User: The target is a SHOCT domain-containing protein from Eubacteriales.

Target sequence: MELIDALNETYELRRKNFMFKLTGALYRPFRQEYDACVSMFLPSESITFACRMAASFYPAGFASYRYNPSDEVYGTLMVSNARIFFCRYSDKRSFSYEISADDITDVYYDTDPKEAYLRVNGRNIVFVIHDELAVVERLKKAVDELRYAQPEPEAAAPIQTNPADNMDQITEAIKNLKSLLDLGAITQEEFDAKKKQLLGL

Starting nanobody, numbered sequentially: QVQLQESGGGLVQAGGSLRLSCAASGIIFGLDAMAWYRQTPGKQRERIAIIVSSGKAFYVDSVKGRFTISRDDAKNTMYLQMNSLIPEDTAVYYCNLKESRRDREDDFWGRGTQVTVSS

Modelled complex:
């Protein structure tokens, strides 16, 4: 599926109420963000979900008790046959996060009639999504296809991560944490604690 | 409270077919993934088929093309159609539900049903 087709599919899932008329521009990436997203795909990679939406990001071990709607940022969330990833472009900063299929440790999902909450836990980073039920249901389906297409590992075998594979995600997490500090969204104490955790100190 | 009940196992000649059913109570499948595992004595349980809520299914190579997993969410039931059975398919077959609600992922298991394939 092409990126534009995936974006249009999820755009059509959005409720077209009065609030959508006020905020609908947030659900379409502008040209530079779209182009950045296209450039991230490997030639063999196929997309199964894309949506411009709010998401929040936390270091492993914090997300379940520290979810805060004010941590949310808008960008393009994508699922492929290899990973879940998020790309944000803005004039002041651009960043991306990803969790590969074999780095997903667990998924939490809960709903009410209008909205749903999805948490995708990776080894180093956690994605948290709270959004309209129809969009998050579609995302949950894509995430399940991603993680269960993989062969089940042998029981009790420790999962090994290559430290080099994690460094870009750790670097990006620290850059985003610094950005939150600079914007006043977190305190210096929170920044230092989260940075220490991300670095394994 | 959550119960998964397998049925449809038994003795069958090589080359034959069986259809396993897994009925759930105390839970509605919803967006949960459902799987079939099998276990022979002395070996670990192996996931042989899984179906997600989109209806997409994945199989291990040893059963691909012979087994078909399906789900009927209206009946709260999952199925495994087993064709072209061979003696190596002899095992206890378990139904599995991978619930991701509440605070953590939980697996729920059936009690198992014996499938025996005679040569």
């Amino acid at each position: 599926m092409e990126l534009i087709d995936a974006l249009n599919e999820t755009y059509e899932l959005r409720r077209k109420n009065f609030m959508f008329k006020l905020t609908g521009a947030l659900y379409r990436p502008f040209r530079q963000e779209y182009d950045a997203c296209v450039s991230m795909f490997l030639p063999s990679e196929s997309i199964t979900f894309a949506c411009r939406m709010a998401a929040s990001f936390y270091p492993a071990g914090f997300a379940s008790y520290r979810y805060n709607p004010s941590d949310e940022v808008y960008g393009t969330l994508m699922v492929s046959n290899a990973r879940i990833f998020f790309c944000r472009y803005s004039d002041k900063r651009s960043f991306s996060y990803e969790i590969s299929a074999d780095d997903i440790t667990d998924v939490y999902y809960d709903t009410d009639p209008k909205e749903a909450y999805l948490r995708v836990n990776g080894r180093n980073i956690v994605f948290v999504i709270h959004d309209e039920l129809a969009v998050v249901e579609r995302l949950k389906k894509a995430v399940d296809e991603l993680r269960y297409a993989q062969p089940e590992p042998e029981a009790a075998a420790p999962i090994q991560t290559n430290p080099a594979d994690n460094m870009d995600q750790i670097t990006e997490a620290i850059k985003n944490l610094k950005s939150l500090l600079d914007l006043g969204a977190i305190t210096q104490e929170e920044f230092d604690a989260k940075k220490k955790q991300l670095l394994g100190l | 409270q959550v119960q998964l009940q397998e049925s449809g196992g038994g003795l069958v000649q090589a080359g034959g077919s069986l259809r396993l059913s897994c009925a759930a109570s105390g839970i509605i499948f919803g967006l949960d993934a459902m799987a079939w595992y099998r276990q022979t004595p002395g070996k670990q349980r192996e996931r042989i088929a899984i179906i997600v809520s989109s209806g997409k299914a994945f199989y291990v190579d040893s059963v691909k093309g012979r087994f078909t997993i399906s789900r009927d969410d209206a009946k709260n039931t999952m199925y495994l159609q087993m064709n072209s059975l061979i003696p190596e398919d002899t095992a206890v077959y378990y139904c599995n539900l991978k619930e991701s609600r509440r605070d953590r992922e939980d697996d729920f298991w059936g009690r198992g049903t014996q499938v025996t394939v005679s040569s």

Advisor: All structures and effects on binding here are model predictions, untested by experiment.

User: The first mutant is I50F with R101V. In the binder, CDR2's I50 rests on target Y148, and CDR3's R101 grazes target Y108 and Y109. What happens?

Advisor: The pair is expected to hurt badly. No reliable pose emerges, leaving the cause open, though phenylalanine may be too bulky beside target Y148.

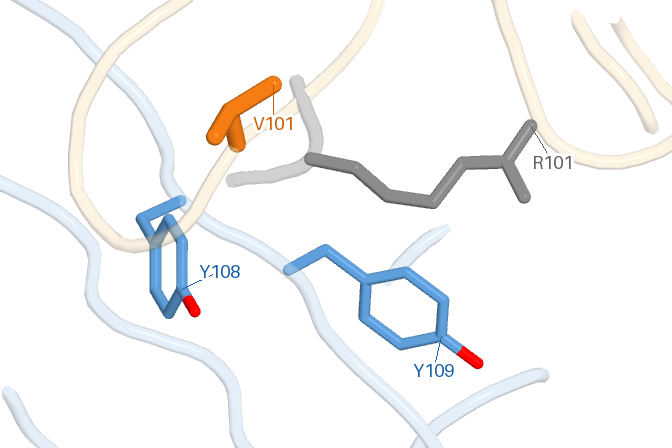
R101V overlaid on the earlier pose near target Y108 and Y109, with the old side chain gray, the new orange and the target blue. These views use one predicted model apiece and draw its polar contacts as dashes; the description keeps to bonds found in a majority of the models.

User: What about D103F and E105R in CDR3? D103 brushes target Y108 and R119, while E105 touches target D106 and V107 and salt-bridges R147.

Advisor: This is expected to help greatly, and becomes the baseline. F103 only skims target Y108, R105 has no stable partner, and binder D32 gains a hydrogen bond to target Y109. These contacts hardly explain so large a gain.

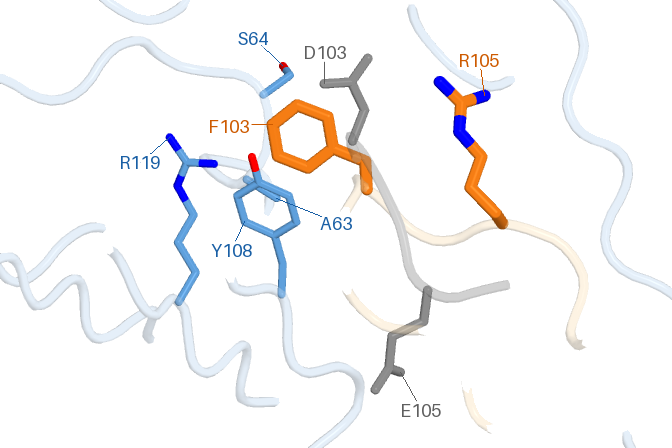
D103F and E105R, with target S64, Y108 and R119.

User: And A33P with S54L? CDR1's A33 lies against target Y148. CDR2's S54 touches target K141 and hydrogen-bonds to E145.

Advisor: They are expected to hurt. P33 reaches target D144 and Y148, but L54 loses steady contact, and binder D32 releases target Y109. Proline may distort CDR1, although either mutation could be responsible.

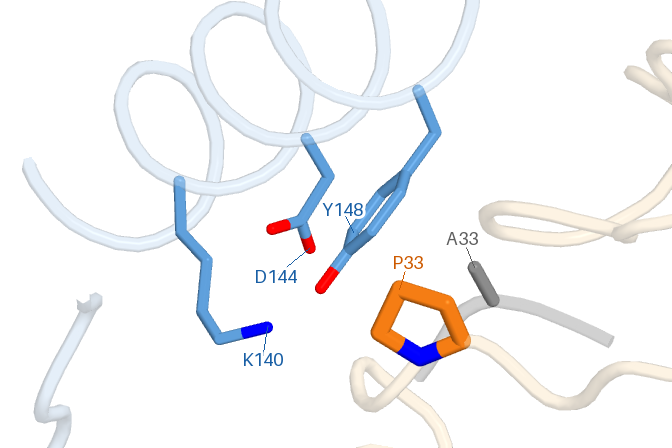
A33P, with target K140, D144 and Y148.

User: Suppose S54T comes with S53Q, whose serine just grazes target K141?

Advisor: Again the mutant is expected to hurt. T54 keeps serine's contacts and Q53 leans on target K141, yet binder D32 and S100 lose target Y109. Larger CDR2 residues may unsettle the other loops.

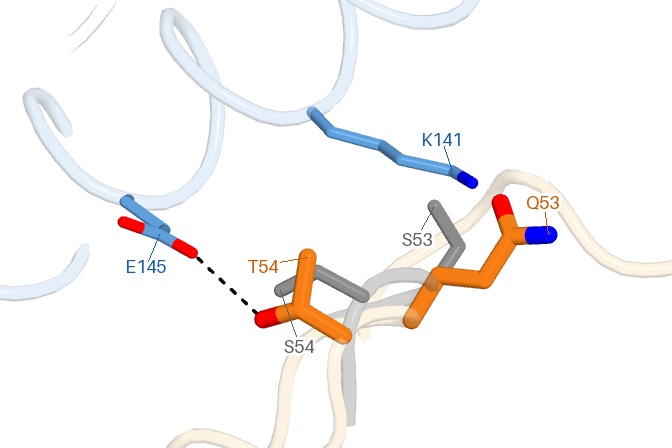
S53Q and S54T, with target K141 and E145.

User: How about R102W and F103N? Both old residues skim target Y108, and R102 also brushes target Y109 and D110.

Advisor: Little change is expected, so the baseline stays. W102 lies against target Y108, Y117 and R119 and pairs backbones with Y109. N103 hydrogen-bonds to target R119. These gains may offset losing the phenylalanine.

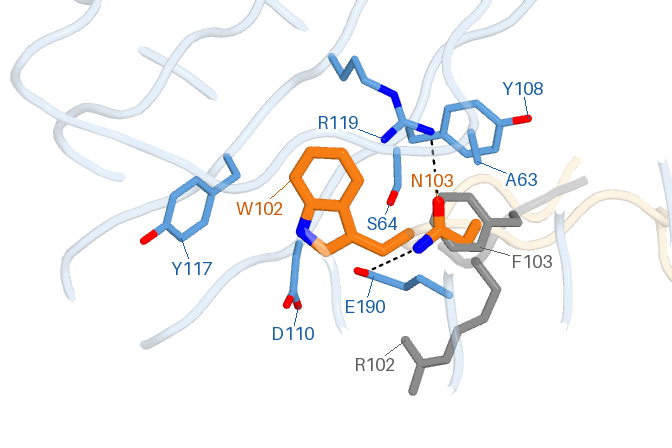
R102W and F103N, with target Y108, Y117 and R119.

User: What of L31V and V52L? CDR1's L31 touches target Y109, E137 and K140, with backbone hydrogen bonds to Y109 and K140. CDR2's V52 sits on target D144 and Y148.

Advisor: Predicted binding stays about level. V31 retains only packing on target Y109 and E137, while L52 adds target E145. Hydrogen bonds disappear, but new salt bridges, binder D32 to target K140 and binder K56 to target E145, may compensate.

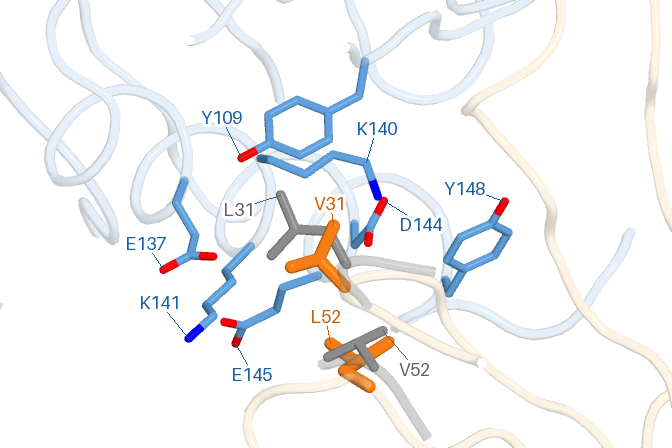
L31V and V52L, with target Y109, E137, D144, E145 and Y148.

User: What if the serines facing target K141 and E145 become charged, with S53R and S54E?

Advisor: That is expected to hurt severely. The pose shifts, R53 finds no lasting partner, and E54 touches target K141 but approaches the acidic E137. Repulsion plausibly contributes.

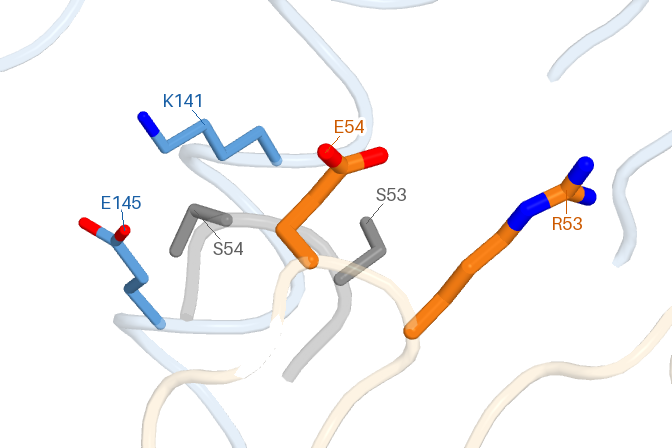
S53R and S54E, with target K141 and E145.

User: Next comes F29N in CDR1 with the reversion R105E. Neither old residue holds steady contact with the target.

Advisor: These are expected to help, and both enter the baseline. The pose moves and N29 remains unengaged. E105 salt-bridges target R147 and hydrogen-bonds to the V107 backbone, probably outweighing the nearby negative charge of target D106. The reversion also hints that D103F drove the earlier gain.

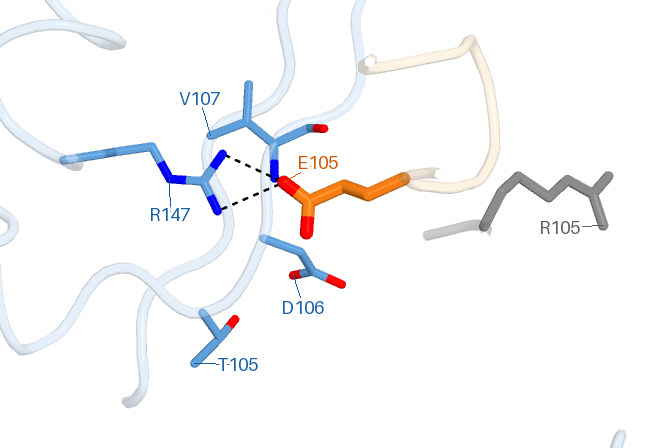
R105E, with target D106, V107 and R147.

User: And V52I with S54I? V52 now touches target D144, E145 and Y148. S54 touches target K141 and E145, hydrogen-bonding to the latter.

Advisor: No real difference is expected. I52 keeps target E145 and Y148, I54 keeps only K141, and binder S53 loses its hydrogen bond to target D144. These CDR2 hydrogen bonds seem dispensable here.

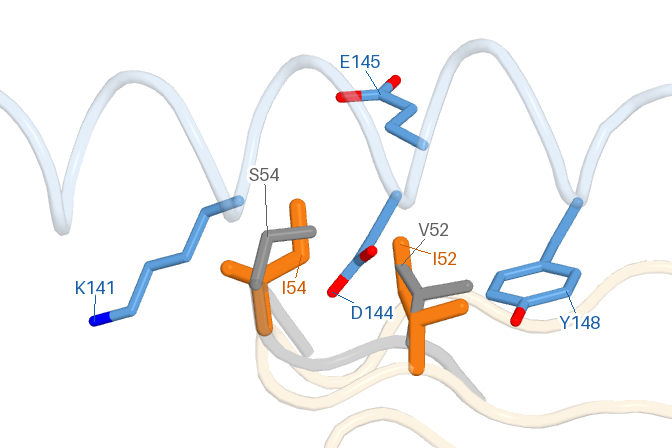
V52I and S54I, with target K141, D144, E145 and Y148.

User: What about S100N and E105M in CDR3? Both old residues hydrogen-bond to the target's V107 backbone. S100 also touches target Y108, and E105 pairs with R147.

Advisor: Expect them to hurt a great deal. N100 keeps its hydrogen bond but leaves target Y108. M105 lies on target D106 and Y108 without glutamate's polar bonds. Losing the salt bridge may matter in this pose, though the earlier R105 baseline managed without it.

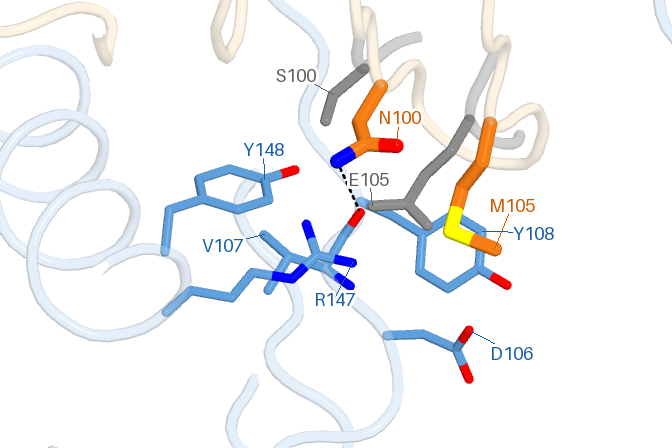
S100N and E105M, with target D106, V107, Y108 and R147.

User: How do G30N and A33T fare in CDR1? G30 grazes target Y109 and K140, and A33 rests on target Y148.

Advisor: They are expected to hurt heavily. N30 hydrogen-bonds to the target's Y109 backbone, but T33 scarcely reaches Y148. The pose shifts, and binder framework residue Y37 loses target E152. As with proline, enlarging position 33 may spoil the fit.

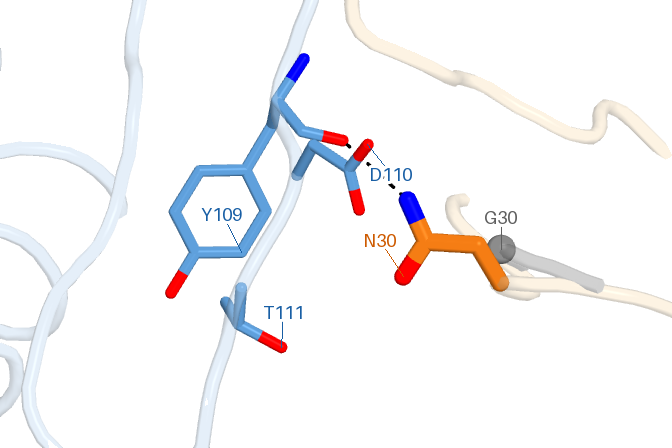
G30N, with target Y109, D110 and T111.

User: Suppose V52I returns, beside target D144, E145 and Y148, with R102S? R102 now pairs backbones with target Y109, touches Y117 and salt-bridges D110.

Advisor: The mutant is expected to hurt sharply. I52 again loses target D144, S102 merely touches target D110, and the pose moves. V52I was tolerated before, so R102S is the likelier cause. Arginine and tryptophan can both reach target Y117, whereas serine falls short.

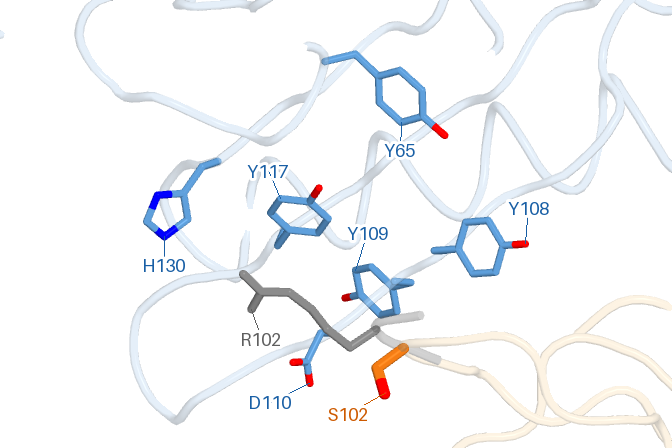
R102S, with target Y109, D110 and Y117.

User: And I50M with S100E? I50 meets target Y148, while S100 touches target Y108 and bonds to the V107 backbone.

Advisor: This is expected to hurt badly, with no dependable pose to interpret. Both positions may have tight shape requirements, but neither mutation is isolated.

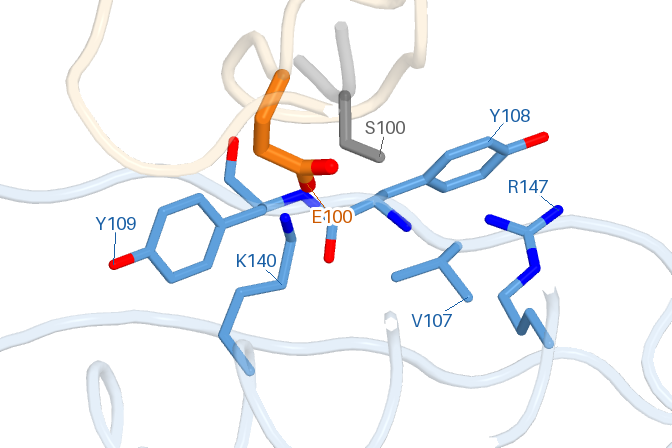
S100E overlaid on the earlier pose, with target V107, Y108 and R147.

User: What about D32E and F58H? CDR1's D32 salt-bridges target K140 near the acidic D144. CDR2's F58 lies on target Y148 and A149.

Advisor: Together they are expected to help, making a new baseline. E32 remains near target D144, but now salt-bridges R147 and both touches and hydrogen-bonds to Y148. H58 keeps target A149 and hydrogen-bonds to E145. Glutamate's reach and histidine's polarity probably suit this charged helix.

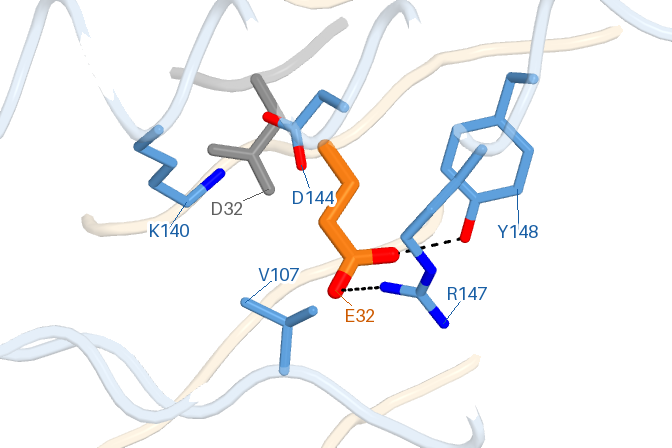
D32E, with target K140, D144, R147 and Y148.

User: And S54P with R101L? S54 hydrogen-bonds to target E145, and R101 pairs backbones with target Y109.

Advisor: The pair is expected to hurt considerably. P54 makes no steady contact, L101 only skims target Y108 and Y109, and binder S53 releases target D144. Since S54I was tolerated, lost backbone pairing or proline's rigidity seems likelier than the missing serine hydrogen bond.

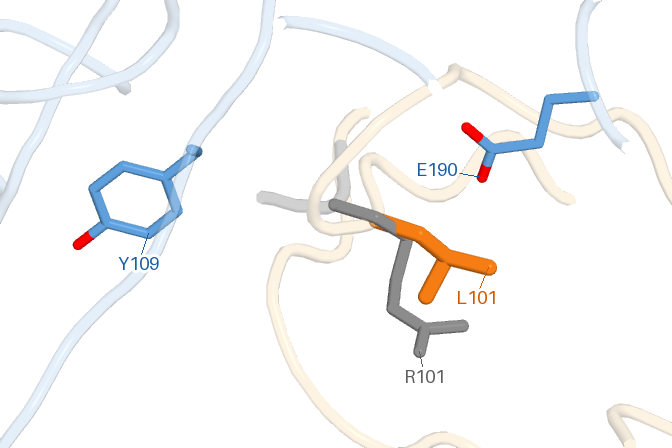
R101L, with target Y109 and E190.

User: Which design is best overall?

Advisor: The baseline carrying F29N, D32E, F58H and D103F, predicted to bind far better than the start: QVQLQESGGGLVQAGGSLRLSCAASGIINGLEAMAWYRQTPGKQRERIAIIVSSGKAHYVDSVKGRFTISRDDAKNTMYLQMNSLIPEDTAVYYCNLKESRRFREDDFWGRGTQVTVSS

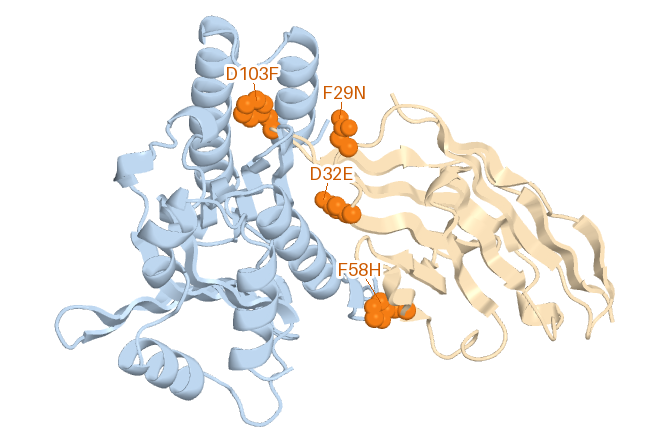
The final complex, with the target pale blue, the binder pale orange and side chains that differ from the start as orange spheres.

User: What does this target want from a binder?

Advisor: The predictions favor gripping a helix and a strand together. On the helix, target Y148 is surrounded by binder A33, I50, V52 and K98, with alanine favored at 33 and isoleucine at 50. Glutamates at binder 32 and 105 pair with target R147, and binder H58 offers a polar partner to target E145. Framework Y37 and R47 hold target E152 just beyond.

Along the strand, the predictions favor a small serine at binder 100, backbone pairing from R101 and R102 to target Y109, and a long side chain at 102 that reaches target Y117. Phenylalanine at binder 103, ending up against target S64, is a plausible contributor.

They disfavor enlarging 33 or 100, replacing I50, shrinking 102, aliphatic residues at 101, and charging 53 and 54. Because every mutant pairs two mutations, each single-position preference remains an inference.